Reading the interface of a minibinder against a Variovorax ricin B lectin

The target, a ricin B lectin from Variovorax or possibly one domain of it: MSTLQKDVSPAAPRMDPLDLGPYVIRHLAGSHYVLDVFQNNAAAGTKVIGYSRNSPNTSNQQWMFVAAGAENPGWWYLQTKMSSNLVVTLEPYTPIEPNLPLEPRPLFMMPKDPKQTEYQLWCLQSTEKLGYWYIQNKAHSSNSQTPMVIQLSGTQSAAPAMAGPISFIEFEKQAWGFVPMLPLG

The starting binder, 90 residues long: MKEKKPVSAPSIIHFVKELVQFLREKKDIMSDEELEEALRKFIKRFLRFYGIDPDDEEKIEALMALVMLYDIYGDEGLEYVYAVQKLLNQ

A model of the two together, with the target as the first chain:
């Protein structure tokens, strides 16, 4: 068993889920890109992108996992140090037919919403590469017929982040590393 | 060991379609042996994700058969997806 799974698997017999972070969330396939809130914008509806890590570090690239509470054990909100009230939200998807092809959908920073809780919760699933994880959305994890995981929409700078159907062929495009913030600075 | 997770029929269908697309893209570039080796690797990743023994040959061959059926017959080749789902969820 991977120790990295244990570090981010709060559903194990823990009594008190704890907030974790801050982390820089680094893309495996595009190794110089990290998850970033577009233009350091604290407004609701701001998109999440892949962007070069800033020097010096900026709060829009520093991520916290915030436990969802007892009703959703093992699931986490993703927020930056910019704001405690905005969380990564998958654009809601209501399929007309359950067997229609799943398409990647964009991620936005939105206030917590009890009507959209499942679209705002995430968990980590191991990949075959030590230290790298899928980031899986809770919406459609029980009703979805394919897991939806975070990816970038392309290889260019500022490519929008999305959640799309999990791929076992090109897993590196959906794999993320979590780099703790260093105290030296 | 990773805890076993239920495998849905749509997850199987999506995966099989992805594998057939890979086959069709690589047919002119890779030998039959290289293609089979790649497909088995991807199937093992799928099994591992769901907490299923990645070396379970019966399950690997069931998924390989479904890939071949879809490649040959399209959507009609997916009629056995529920039998494969039951096997994977045992």
């Amino acid at each position: 068993m991977s120790t990295l799974q244990k570090d981010v698997s709060p559903a194990a017999p823990r009594m008190d889920p704890l907030d974790l972070g801050p982390y820089v969330i680094r893309h495996l396939a595009g190794s110089h890109y990290v998850l970033d809130v577009f233009q350091n914008n604290a407004a609701a509806g701001t998109k999440v992108i892949g962007y070069s890590r800033n020097s010096p570090n900026t709060s829009n690239q520093q991520w916290m996992f915030v436990a969802a509470g007892a009703e959703n054990p093992g699931w986490w909100y993703l927020q930056t140090k910019m704001s405690s009230n905005l969380v990564v939200t998958l654009e809601p998807y209501t399929p007309i037919e359950p067997n229609l092809p799943l398409e990647p959908r964009p991620l936005f920073m939105m206030p917590k919403d009890p009507k959209q809780t499942e679209y705002q919760l995430w968990c980590l699933q191991s990949t075959e590469k030590l230290g790298y994880w899928y980031i899986q959305n809770k919406a459609h994890s029980s009703n979805s017929q394919t897991p939806m995981v975070i990816q970038l929409s392309g290889t260019q700078s500022a490519a929008p982040a999305m959640a799309g159907p999990i791929s076992f062929i090109e897993f590196e495009k959906q794999a993320w590393g979590f780099v703790p913030m260093l105290p030296l600075g | 060991m990773k805890e076993k997770k239920p495998v849905s029929a749509p997850s199987i269908i999506h995966f099989v379609k992805e594998l057939v697309q890979f086959l069709r893209e690589k047919k002119d570039i890779m030998s039959d042996e290289e293609l089979e080796e790649a497909l088995r690797k991807f199937i093992k990743r799928f099994l591992r994700f769901y907490g299923i023994d990645p070396d379970d040959e019966e399950k690997i061959e069931a998924l390989m058969a479904l890939v071949m059926l879809y490649d040959i017959y399209g959507d009609e080749g997916l009629e056995y997806v529920y039998a494969v789902q039951k096997l994977l969820n045992q």

The site consisted mostly of target loops, including Pro98–Asn99, Ser144–Pro147 and Ile166–Ile169, together with strand residues such as Gln125 and Tyr134. The binder faced it with two helices and the loop preceding the first. All structures here, and all gains, losses and ties, were computed rather than measured. Each mutant was built on and compared with the template, the best design up to that point.

With alanine in place of binder Pro10, predicted affinity rose. Proline, in the first helix, had only grazed target Asn99, Gln145 and Thr146. Alanine packed against Pro98 and Gln145 and made a backbone hydrogen bond to Thr146, perhaps because it has the amide hydrogen that proline lacks. Binder Ser11 lost its bond to Gln145, but Ile13 gained packing on target Pro98 and Asn99, and Lys17 bonded to the Asn99 backbone. This mutant became the template.

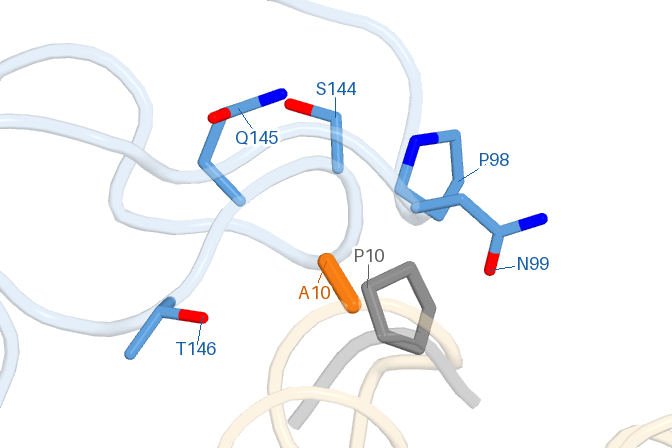
Alanine in place of Pro10 near target Pro98, Asn99, Gln145 and Thr146, with the old side chain gray, the new one orange and target residues blue. These views use one predicted model apiece and draw its polar contacts as dashes; the discussion ignores those that don't recur across predictions.

In the modelled complex, aspartate in place of binder Tyr50 bound far less favorably. This second-helix tyrosine had only brushed target Pro147, and aspartate made no lasting contact. So small a loss hardly explained the result; a charge beside the nonpolar interface may have been costly.

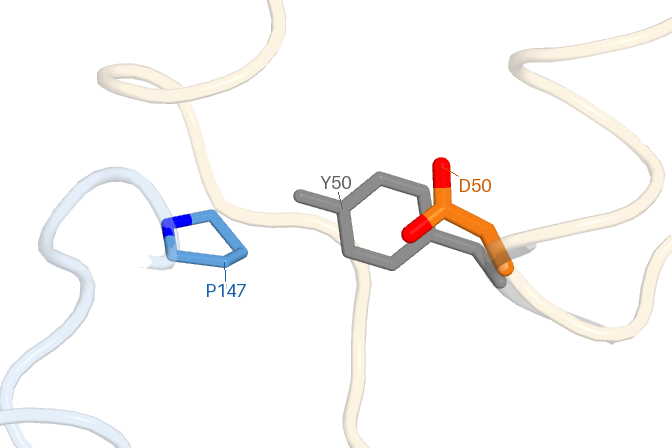
Aspartate in place of Tyr50, with target Pro147.

Valine in place of binder Ile13 brought essentially no predicted change from the template. The shorter side chain let go of target Asn99 but still packed on Pro98, which apparently sufficed.

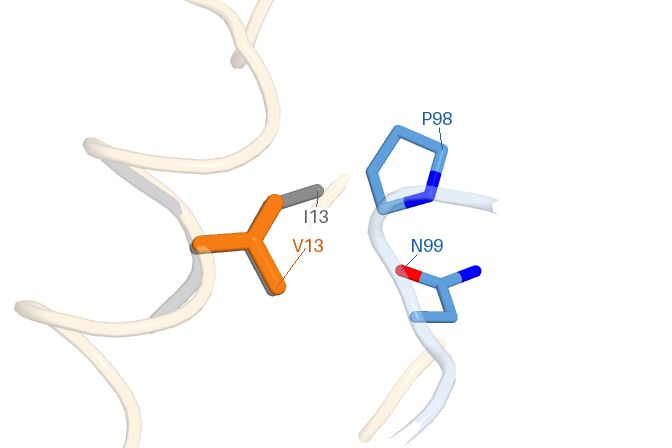
Valine in place of Ile13, with target Pro98 and Asn99.

With lysine in place of binder Phe49, the predicted grip loosened greatly. The ring, on the second helix, had nestled among target Gln125, Tyr134, Pro147, Ile166 and Phe168. The mutant could not be placed reliably, so its contacts were unknown, but a flexible, charged chain is a poor match for such a largely nonpolar patch.

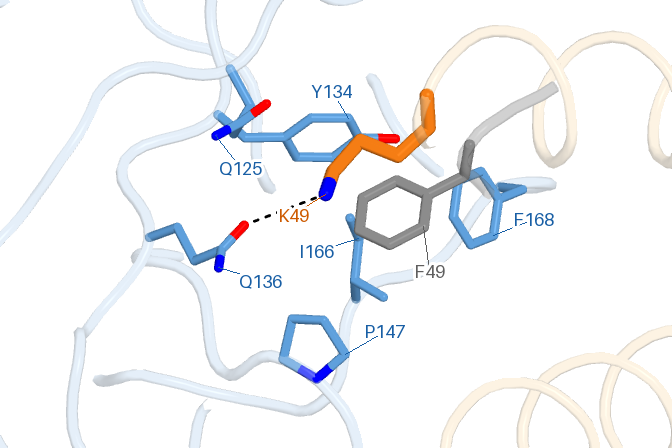
Lysine in place of Phe49, with target Gln125, Tyr134, Pro147, Ile166 and Phe168.

With isoleucine in place of binder Phe46 and leucine in place of Phe49, computed affinity fell steeply. Isoleucine still met target Phe168, but leucine retained only Pro147 and Phe168. The binder shifted, bonding to target Ser144 through Pro6, Ser8 and Ser11, while Ala10 lost its contacts with Gln145 and Thr146. Greasy side chains alone seemed insufficient, though neither change could be blamed individually.

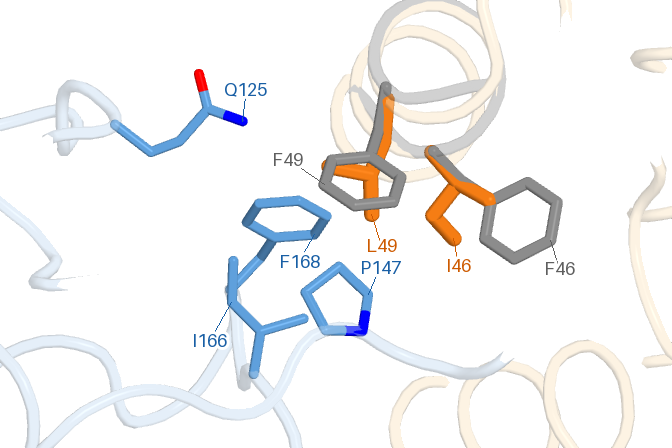
Isoleucine and leucine in place of Phe46 and Phe49 near target Pro147 and Phe168, with the old binder laid onto the new pose.

Glutamate in place of binder Ile13 bound less favorably in the model. It held neither target Pro98 nor Asn99. Binder Ser11 regained its bond to Gln145, but Ala10 left Pro98 and Lys17 lost its bond to Asn99. Since valine had been tolerated, position 13 probably needed nonpolar character more than length.

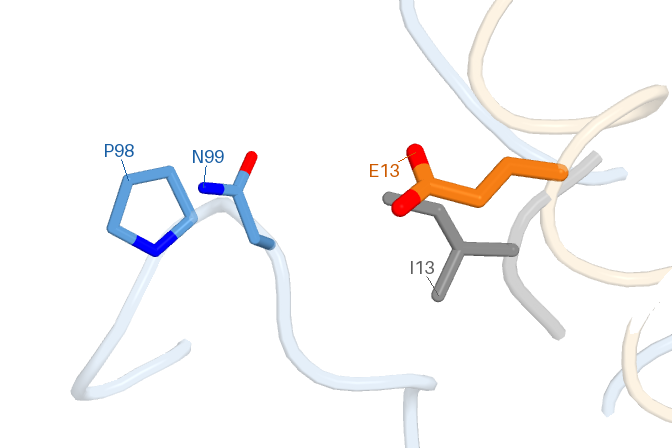
Glutamate in place of Ile13, with target Pro98 and Asn99.

Tyrosine in place of binder Phe42 was predicted to be about level with the template. Both rings packed on target Ile169 from the second helix, and the added hydroxyl seemed to make little difference.

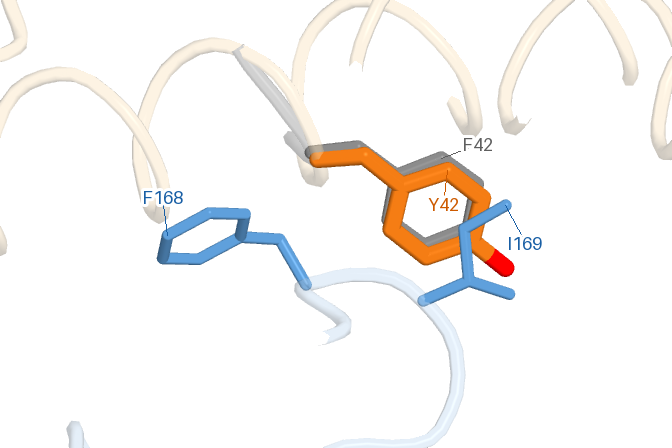
Tyrosine in place of Phe42, with target Phe168 and Ile169.

With methionine in place of binder Glu18, the modelled grip slackened sharply. Methionine preserved the first helix's packing on target Ser167 and Ile169 but not the hydrogen bond to Ser167. Farther away, Ala10 lost its hold on Gln145 and Thr146. A nonpolar side chain here may have unsettled how the helix sat.

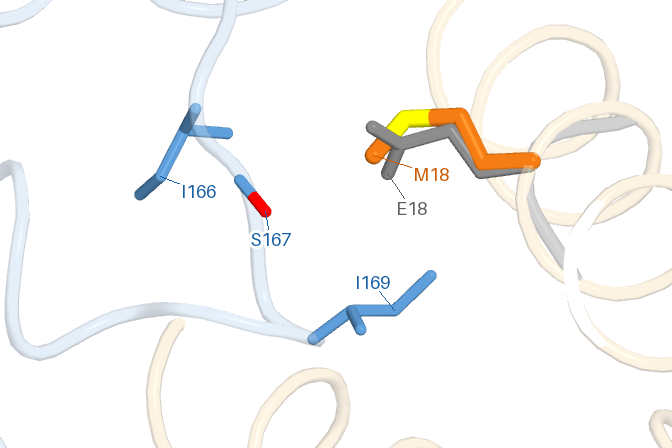
Methionine in place of Glu18 near target Ser167 and Ile169, with the old binder laid onto the new pose.

With aspartate in place of binder Ser11 and phenylalanine in place of Tyr50, expected affinity dropped. Aspartate skimmed target Gln145, Thr146 and Pro147 as serine had, while position 50 traded a faint contact with Pro147 for one with Phe168. The contacts revealed neither the cause nor which change was responsible.

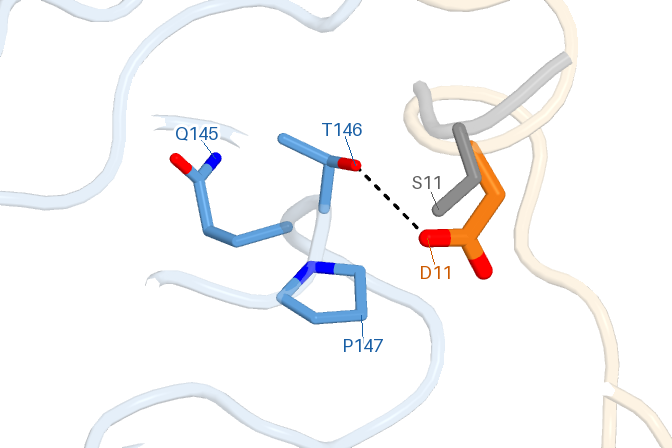
Aspartate in place of Ser11, with target Gln145, Thr146 and Pro147.

Alanine in place of binder Phe42 bound less favorably in the calculations. Alanine still touched target Ile169, and now Phe168, but binder Arg45 lost its hydrogen bond to the Ile169 backbone and Ile13 slipped off Asn99. A bulky ring, whether phenylalanine or tyrosine, probably supported the surrounding contacts.

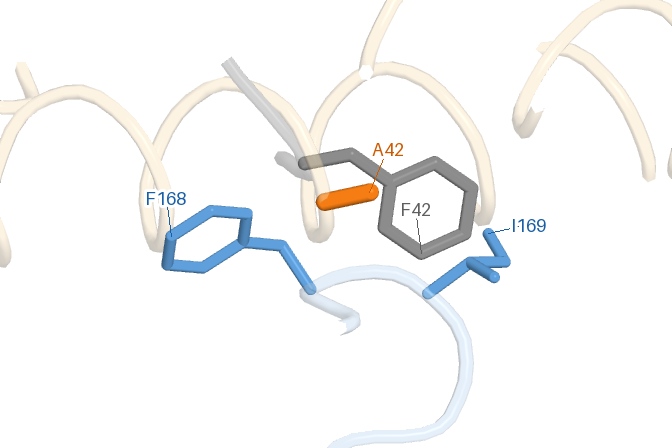
Alanine in place of Phe42, with target Phe168 and Ile169.

Aspartate in place of binder Phe15 was a predicted step back from the template. The first-helix ring had rested on target Phe168, which aspartate scarcely reached. Exchanging aromatic packing for a charge beside a hydrophobic ring likely accounted for the loss.

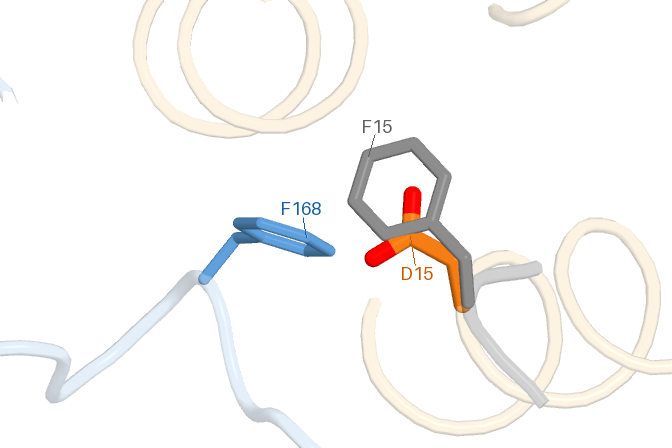
Aspartate in place of Phe15, with target Phe168.

With alanine in place of binder Ser11, the computed grip neither tightened nor loosened appreciably. Serine had only glanced off target Gln145, Thr146 and Pro147, and alanine still grazed the latter two. The hydroxyl appeared dispensable in this template.

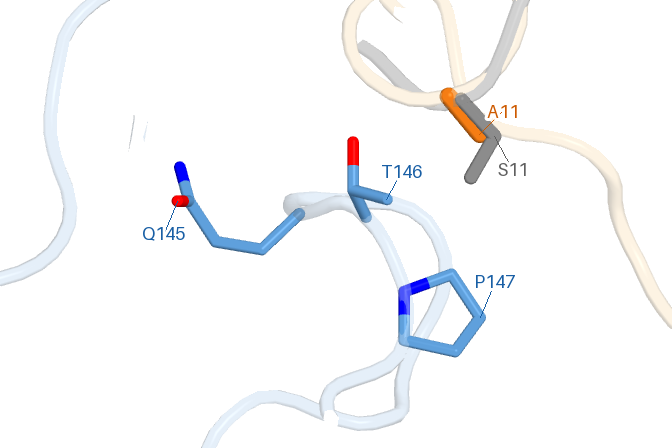
Alanine in place of Ser11, with target Gln145, Thr146 and Pro147.

With leucine in place of binder Ser8, predicted affinity fell. Both residues packed on target Asn143 from the loop before the first helix, but the mutant lost Ala10's backbone bond to Thr146. The extra bulk may have nudged the start of the helix out of position.

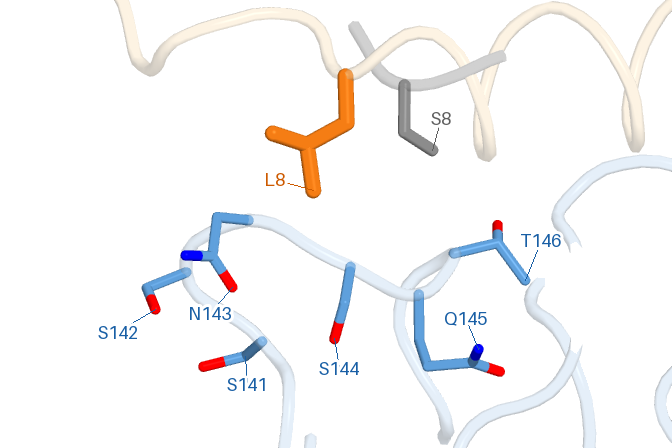
Leucine in place of Ser8, with target Ser141 through Thr146.

The mutant with leucine in place of binder Glu18 and lysine in place of Phe49 bound far less favorably in the model. No trustworthy arrangement emerged to show what became of their contacts around target Ser167 and Phe168. Lysine alone had already done similar damage, so leucine's effect remained unknown.

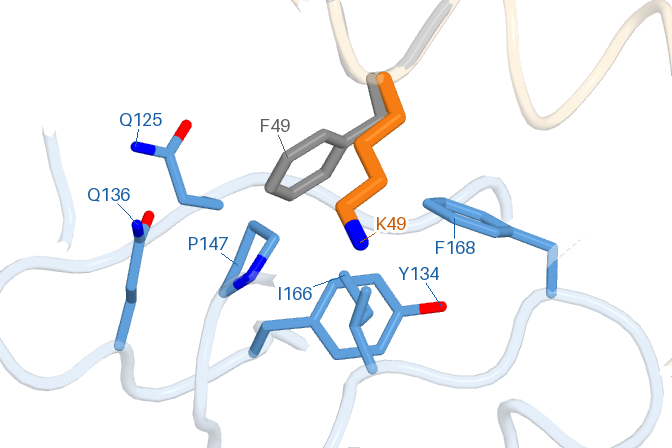
Lysine in place of Phe49 near target Tyr134, Pro147 and Phe168, with the mutant laid onto the earlier design's pose.

Aspartate in place of binder Glu18, with tyrosine in place of Phe22, was a predicted improvement on the template. Aspartate gave up the bond to target Ser167 and only brushed Ile166 and Ile169, while tyrosine packed on Ile169 as phenylalanine had. These contacts did not explain the gain, and neither change was tested alone. Still, the Ser167 bond was evidently not essential, so its loss alone was an unlikely explanation for the methionine result. Both changes were kept.

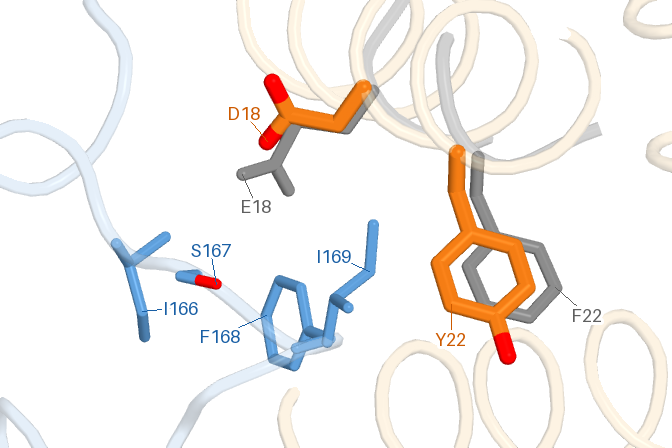
Aspartate and tyrosine in place of Glu18 and Phe22, with target Ile166 through Ile169.

That mutant, carrying Ala10, Asp18 and Tyr22, was the best overall, with a confidently modelled interface and far better predicted binding than the start.

Its sequence: MKEKKPVSAASIIHFVKDLVQYLREKKDIMSDEELEEALRKFIKRFLRFYGIDPDDEEKIEALMALVMLYDIYGDEGLEYVYAVQKLLNQ

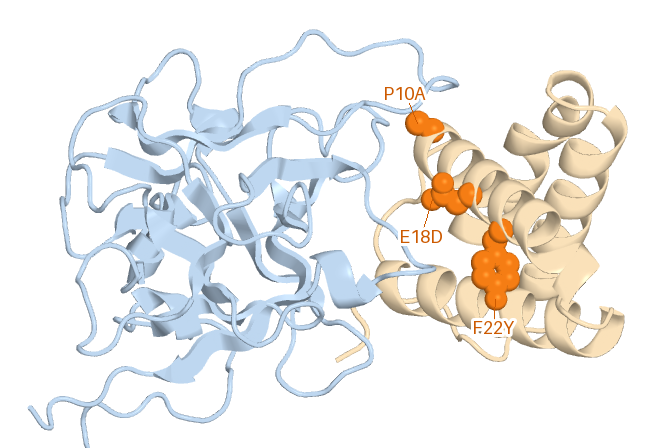
The final complex, with the target pale blue, the binder pale orange and the side chains that differ from the start as orange spheres.

The predictions favored covering target Phe168 and Ile169 with large, mostly aromatic side chains: binder Phe15, Phe46 and especially Phe49 at the former, and rings at 22 and 42, alongside Leu19, at the latter. Near target Pro98 and Thr146, they favored alanine at binder position 10, a nonpolar residue at 13 and serine over leucine at 8. Both acidic residues at 18 appeared in favorable designs, and 11 accepted serine or alanine. In the final model, binder Arg45 and Arg48 formed salt bridges with target Glu128, and Lys5 bonded to Gln125, though none was varied. The predictions argued against acids at binder positions 13, 15 and 50, lysine at 49, methionine at 18, alanine at 42, and shrinking the rings at 46 and 49 together.